Mutating an antibody Fv against a chorismate mutase domain protein

The starting design is an antibody Fv that sits against helices of a chorismate mutase domain-containing protein from Methanomicrobiales. Every structure and outcome here is predicted, and none rests on measurement.

Target: MSITEIREEIARVDMEILELIRKRQSLAGMMAQEKIRAGRPPVDPDQRDQVIARAVDVAVEAGIDPSGIKEIFSRLVLMSEQKQRGCMGDGNLP

Starting design: VH: QVQLVQSGAEVKKPGSSVKVSCKASGYTFKYSGMHWVRQAPGQGLEWMGVIDINDGETDYNQRFKGRVTITADESTSTAYMELSSLRSEDTAVYYCARDYMGLNILDYWGQGTLVTVSS VL: DIVMTQTPLSLSVTPGQPASISCRSSRSLLDKFGNLLLHWYLQKPGQSPQLLIYKASNRFIGVPDRFSGSGSGTDFTLKISRVEAEDVGVYYCSQDLDGPITFGQGTKLEIK

Modelled complex:
Amino acid sequence: MSITEIREEIARVDMEILELIRKRQSLAGMMAQEKIRAGRPPVDPDQRDQVIARAVDVAVEAGIDPSGIKEIFSRLVLMSEQKQRGCMGDGNLP
Amino acid sequence: QVQLVQSGAEVKKPGSSVKVSCKASGYTFKYSGMHWVRQAPGQGLEWMGVIDINDGETDYNQRFKGRVTITADESTSTAYMELSSLRSEDTAVYYCARDYMGLNILDYWGQGTLVTVSS
Amino acid sequence: DIVMTQTPLSLSVTPGQPASISCRSSRSLLDKFGNLLLHWYLQKPGQSPQLLIYKASNRFIGVPDRFSGSGSGTDFTLKISRVEAEDVGVYYCSQDLDGPITFGQGTKLEIK
């Protein structure tokens, strides 16, 4: 395989990663609507810890750098928390 | 390295109870659920139930009609399955299995515990 | 309870040849998010089951790429492109869409 071919395949993988992040953010918006209905806050520290710990465990099991995965999932959680805060603030207007 | 190590084989009389243990290592015990599945001799697999260790919530196969109790002890990283009112039909190998990402996908299994119920 | 039906129940294969196992569910296994909640396990002789494929087509960590899964709705297939001696055992499909988790009755794979 050439460098060009490998770079093209990485680009296809990156596109898949971006689509999954978009889907994850859409689910965060759906979660915000449920939290409004249930009267719950946007941040759930126990759920945040669970998400990150699961990801780190899978990283170790798959031979992926766990500290790198922890940083990635910490950022994804922050992004979903920010999405939820934005949706829940907007829910006050008819 | 994920490991699930179960307690040893048991021989029980009808009407009694059995409690099988499953000691976990190599991952964050609190954040992965634990399932129990049994296999009668020469037969297929039958799901018994699951515990979410983080909140203690359980879900059981109704075929056992309240005879199954699943518990966990975070301090020892050990899950337990207790089956009461034993019958000869309960003779089986009992497995614990980890819940992959909380998705009800059974990724790592214990070695199995033979429970024999005979008079 | 969702019934899982496997065919064939027994399969004898010459090493290096392909194998195919079918699993059919009594209800669609497609959830509202578009996931196919069908999984494949292998129980080698004298061993505990091991996960092969989850959500119809995703290979678990360390599973060789000669194993592949496909399907839709109620009809699912596990394929082995070139059977090896280590592939001997009983293959089970399972579902976790609704009710208790249920398994197919198993397909025993043997080497000719």

Numbering runs sequentially along each chain, and "heavy" or "light" marks a binder residue. The heavy chain follows the largely acidic stretch from target D46 to E61, while the light chain reaches target L27 and A62. This design is the current lead until a variant beats it.

1. Heavy Y100 in CDR-H3 grazes target V58, and light F33 in CDR-L1 rests against target L27. Does heavy Y100I + light F33K reduce affinity? Yes, predicted affinity falls sharply. No reliable binding arrangement emerges. Losing aromatic rings beside nonpolar residues may be the cause, but we cannot divide the blame between the mutations.

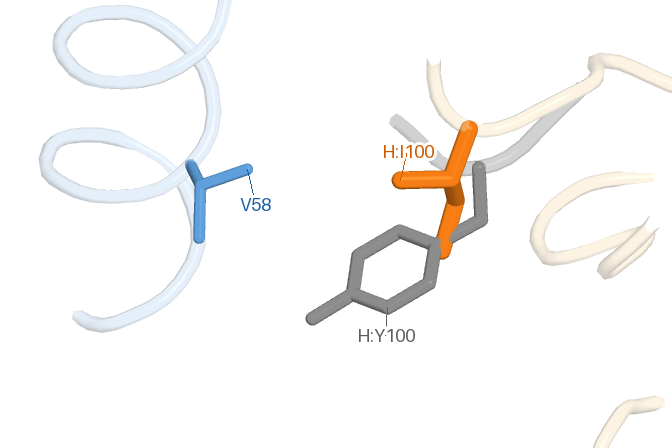
Heavy Y100I is overlaid on the earlier pose near target V58, with the old side chain gray, the new one orange and the target blue. Here and below, any dashes link polar atoms that lie close in one sampled model; the text goes by what most predictions agree on, which may be fewer bonds.

2. If light F33I alone replaced the ring lying on target L27, would you call the result a stronger or weaker binder? Weaker, by prediction. The Fv's placement becomes uncertain. Isoleucine is also hydrophobic, so the ring's reach or flat shape probably matters.

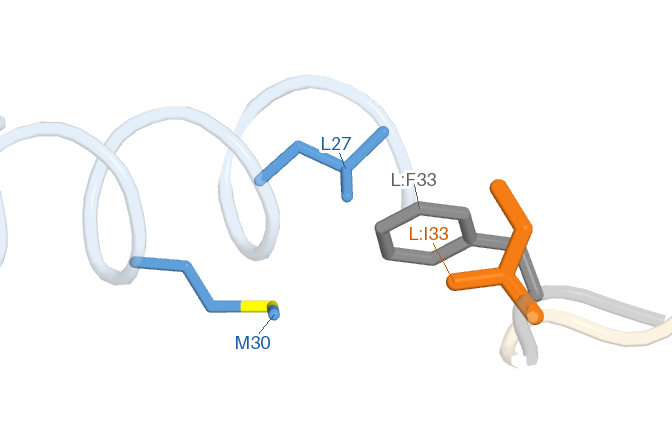
Light F33I appears with target L27 and M30.

3. Light D31 in CDR-L1 has no lasting contact with the target. Is light D31S deleterious to binding? No, it is predicted to be advantageous, and this variant becomes the current lead. Serine makes no lasting contact either, so contacts do not explain the gain. Shedding negative charge may help against an acidic surface.

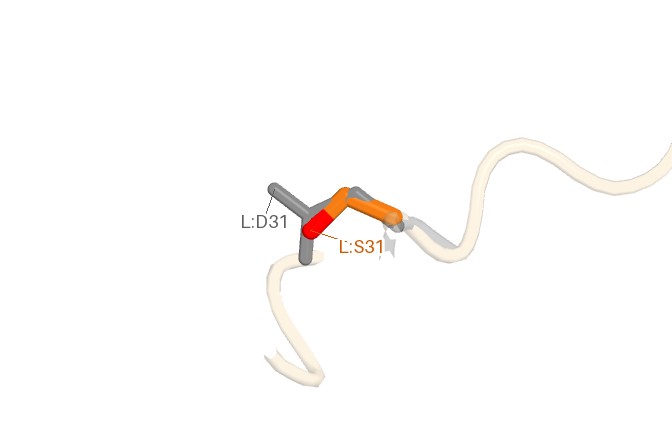
Light D31S is shown with no target residue near enough to draw.

4. Heavy Y27 in CDR-H1 brushes target D57 and E61. Does the heavy Y27S variant hold on as well as before? No, its modelled hold is far poorer. It finds no convincing position on the target. Perhaps the ring supports the loop's shape in a way that little serine cannot.

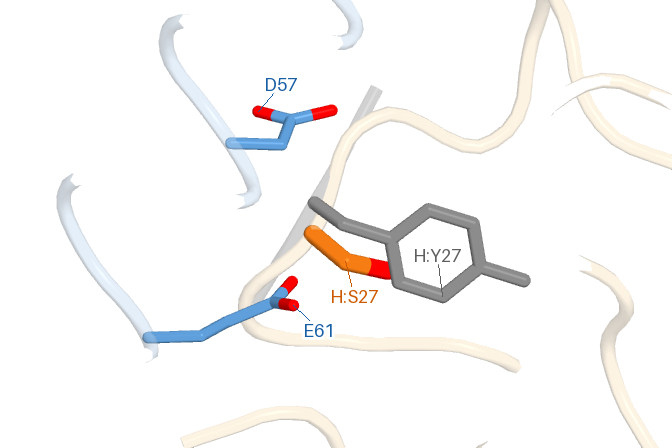
Heavy Y27S is overlaid on the earlier pose beside target D57 and E61.

5. Heavy N54 in CDR-H2 hydrogen bonds to target D46. What does heavy N54W do to binding? It severely impairs predicted binding. No dependable complex appears, plausibly because a bulky indole cannot reproduce the small amide's bonding geometry.

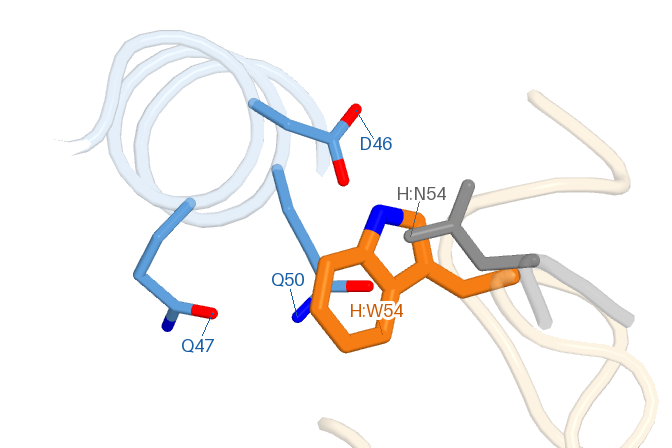
Heavy N54W is overlaid on the earlier pose with target D46, Q47 and Q50.

6. Heavy Y108 in CDR-H3 only skims target E61. If the binder carried heavy Y108K, would binding get stronger? Yes, it is expected to, and the mutation joins light D31S in the current lead. The lysine has no persistent target contact, so we cannot credit a salt bridge. Longer-range attraction to the acidic helix is one possibility.

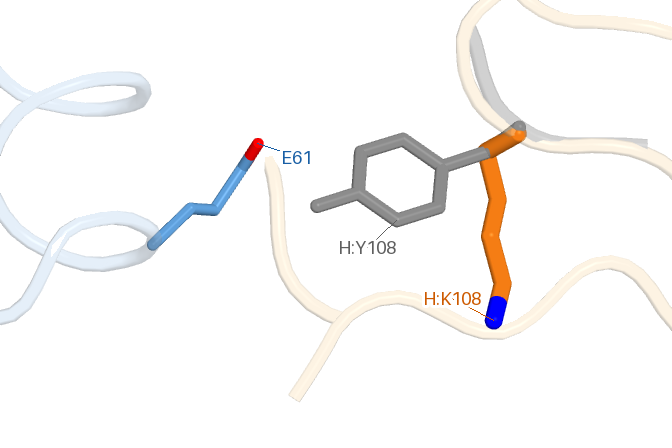
Heavy Y108K appears with target E61.

7. Heavy T28 in CDR-H1 makes backbone and side-chain hydrogen bonds to target D57. Does heavy T28N reduce affinity? No, computed affinity seems steady, and the current lead stays. Asparagine keeps those bonds and adds packing against target A53 and D57, suggesting that either small polar residue serves.

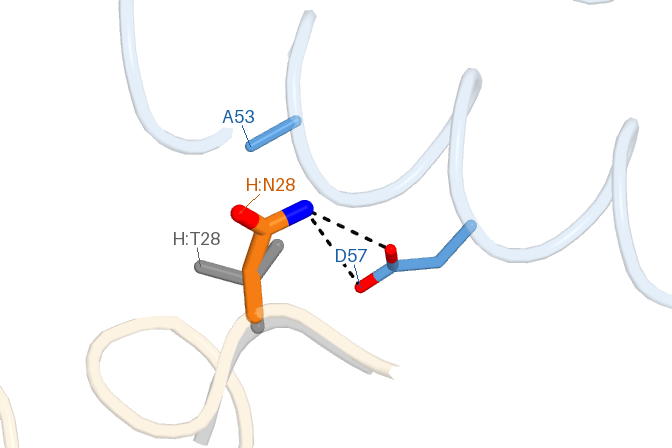
Heavy T28N is drawn beside target A53 and D57.

8. Heavy R98 in CDR-H3 forms a salt bridge with target E61. Would heavy R98Y make a stronger or weaker binder? Much weaker, the prediction says. The variant cannot be placed reliably, probably because neutral tyrosine cannot replace an anchoring charge pair.

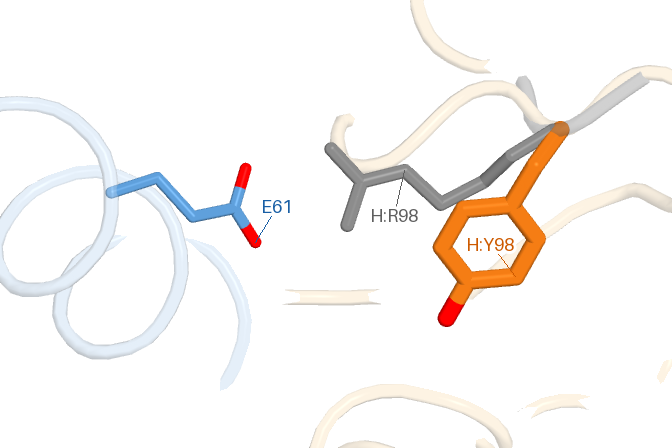
Heavy R98Y is overlaid on the earlier pose near target E61.

9. Heavy Y31 in CDR-H1 lies across target D49, Q50 and A53, hydrogen bonding to target D46 and, through the backbone, to target R54. Is heavy Y31R deleterious? Yes, predicted binding suffers greatly. No clear arrangement remains. Even with acidic neighbours, a flexible positive side chain apparently cannot stand in for the ring.

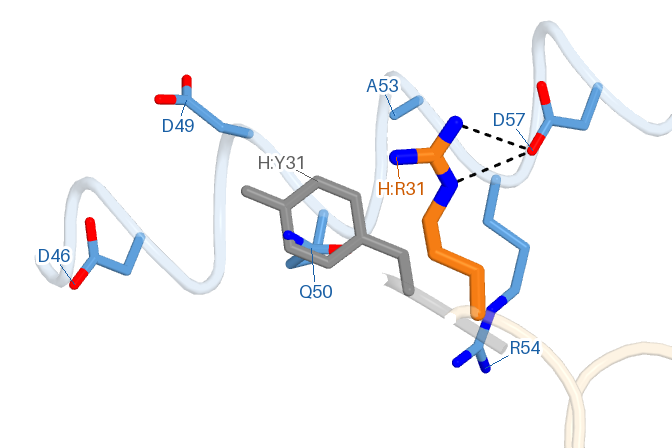
Heavy Y31R appears among target D46, D49, Q50, A53, R54 and D57.

10. Return to heavy Y27 and its faint touch on target D57 and E61. Does the heavy Y27D variant keep its hold? No, it is predicted to hold far less well. Its position is unresolved. Charge repulsion may contribute, but neutral serine also fares badly, which points to the missing ring.

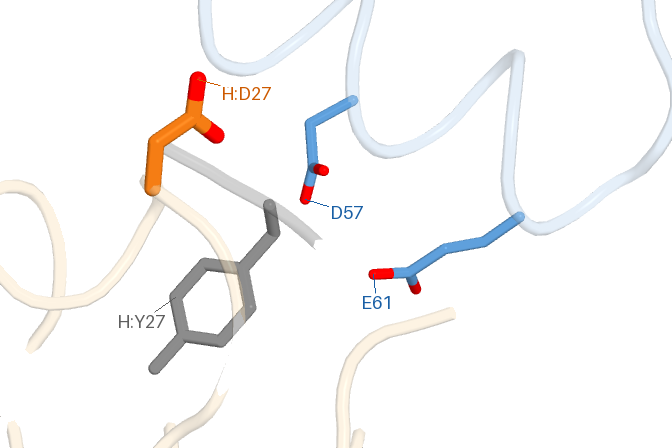
Heavy Y27D is shown with target D57 and E61.

11. Heavy Y31 offers its ring to the helix and its hydroxyl to target D46. What does heavy Y31W do to binding? It greatly impairs computed binding. No trustworthy complex results. With arginine and tryptophan both losing, the site seems to need tyrosine's particular size and bonding geometry.

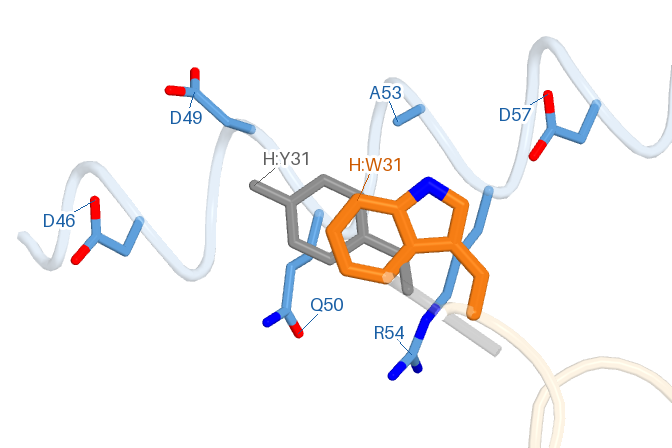
Heavy Y31W appears among target D46, D49, Q50, A53, R54 and D57.

12. If heavy Y27E replaced the tyrosine skirting target D57 and E61, would binding get stronger? No, it is expected to weaken drastically. Again the Fv has no assured placement. A longer acid offers no rescue, consistent with the ring supporting the loop.

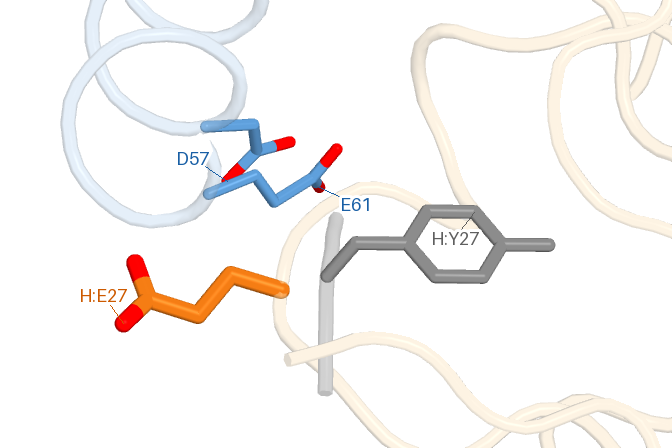
Heavy Y27E is overlaid on the earlier pose beside target D57 and E61.

13. Heavy Y100 makes only glancing contact with target V58. Does heavy Y100D reduce affinity? Yes, modelled affinity drops steeply. The binding arrangement is uncertain, and so faint a contact hardly explains the loss. The ring may brace CDR-H3, and a carboxylate probably suits the nearby valine poorly.

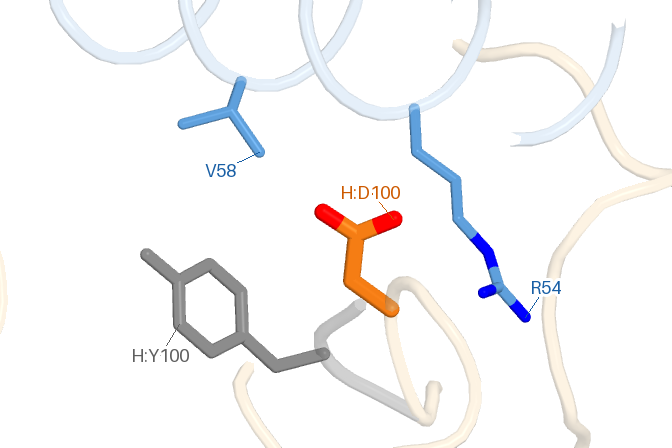
Heavy Y100D is overlaid on the earlier pose with target R54 and V58.

14. Heavy T28 bonds to target D57, while heavy N104 in CDR-H3 has no consistent target contact. Would you call heavy T28N + heavy N104K stronger or weaker? Far weaker, by prediction. No credible placement is found. Since heavy T28N alone is neutral, suspicion falls on the lysine, which might disturb its loop; contacts give no explanation.

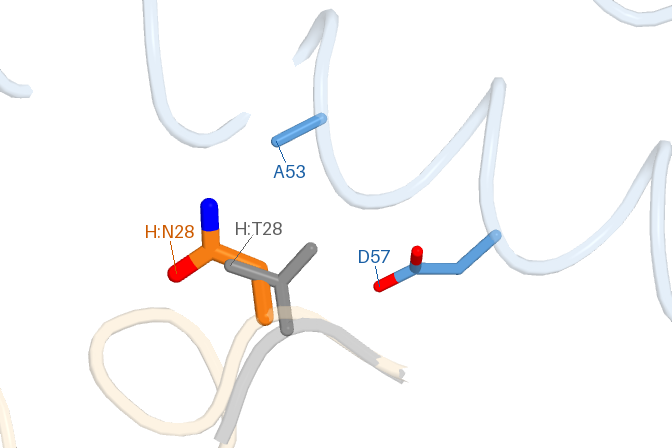
Heavy T28N, one mutation of this pair, appears with target A53 and D57.

15. Heavy D107 in CDR-H3 holds its negative charge near target E61, and heavy T28 still bonds to target D57. Is heavy T28N + heavy D107S deleterious? No, predicted binding improves, and both mutations enter the current lead. Asparagine keeps the bonds and nestles against target A53 and D57, while serine has no stable contact. Elsewhere, heavy Y100 settles onto target V58 and light I61 onto target E61. Given that heavy T28N alone changes little, relief of charge repulsion by heavy D107S is the likely reason.

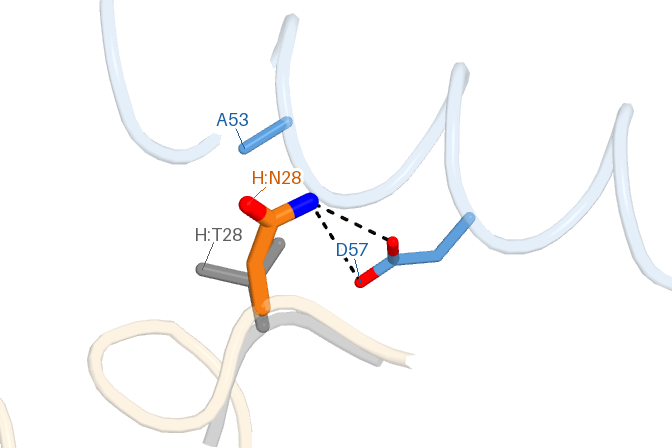
Heavy T28N is shown in this variant beside target A53 and D57.

16. Heavy N28 now lies against target A53 and bonds to target D57, while heavy G102 in CDR-H3 just reaches target R54. Does heavy N28R + heavy G102K hold on as well as the current lead? No, its predicted hold is much weaker. Arginine retains the backbone bond and packing with target D57 but loses the side-chain bond and the contact with target A53. Lysine hydrogen bonds to target Q50, yet presses its positive charge against target R54. Heavy M101 loses its backbone bond to that residue, and heavy Y31 its packing on target D49. Repulsion and lost bonds plausibly explain the drop, though neither mutation is tested alone.

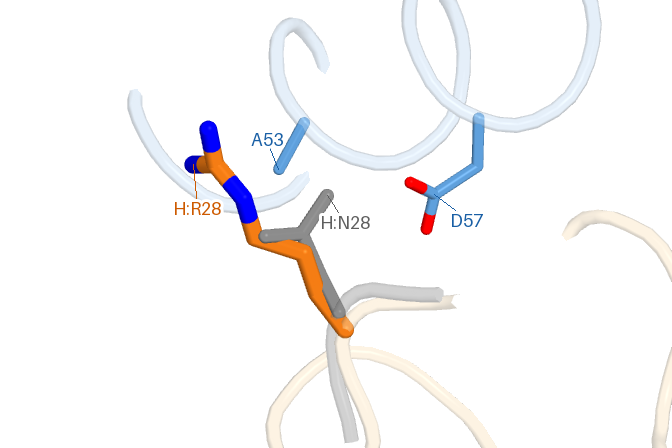
Heavy N28R appears with target A53 and D57.

The best design overall is variant 15, carrying light D31S + heavy Y108K + heavy T28N + heavy D107S. It is predicted to bind far better than the start, with moderate confidence in the modelled interface.

Final design: VH: QVQLVQSGAEVKKPGSSVKVSCKASGYNFKYSGMHWVRQAPGQGLEWMGVIDINDGETDYNQRFKGRVTITADESTSTAYMELSSLRSEDTAVYYCARDYMGLNILSKWGQGTLVTVSS VL: DIVMTQTPLSLSVTPGQPASISCRSSRSLLSKFGNLLLHWYLQKPGQSPQLLIYKASNRFIGVPDRFSGSGSGTDFTLKISRVEAEDVGVYYCSQDLDGPITFGQGTKLEIK

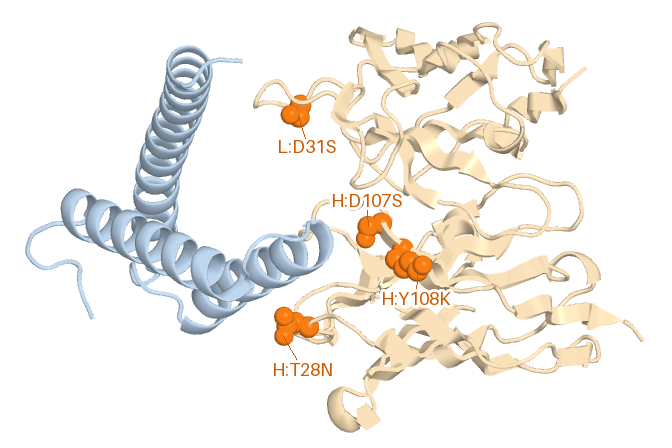
The whole final complex shows the target in pale blue, the binder in pale orange and the side chains changed from the start as orange spheres.

So what does this target want? The predictions favor a partner for each of several acids: the small amide of heavy N54 for target D46, threonine or asparagine at heavy 28 for target D57, and positive heavy R98 for target E61. They favor tyrosine at heavy 31 across the helix, tyrosines at heavy 27 and 100 despite their modest contacts, and the ring of light F33 against target L27 and M30. Heavy M101 on target R54 and V58, heavy V2 on target E61, and light I61 on target E61 and A62 complete the interface, though no variant tests them.

The predicted gains come at the margins, from serine replacing aspartate at light 31 and heavy 107, and from lysine at heavy 108. Positive charge is no general remedy, however: variants with lysine at heavy 102 or 104, or arginine at heavy 31, fare badly. The predictions favor keeping acids away from target E61, keeping positive charge off target R54, and avoiding tryptophan's bulk at heavy 31 and 54.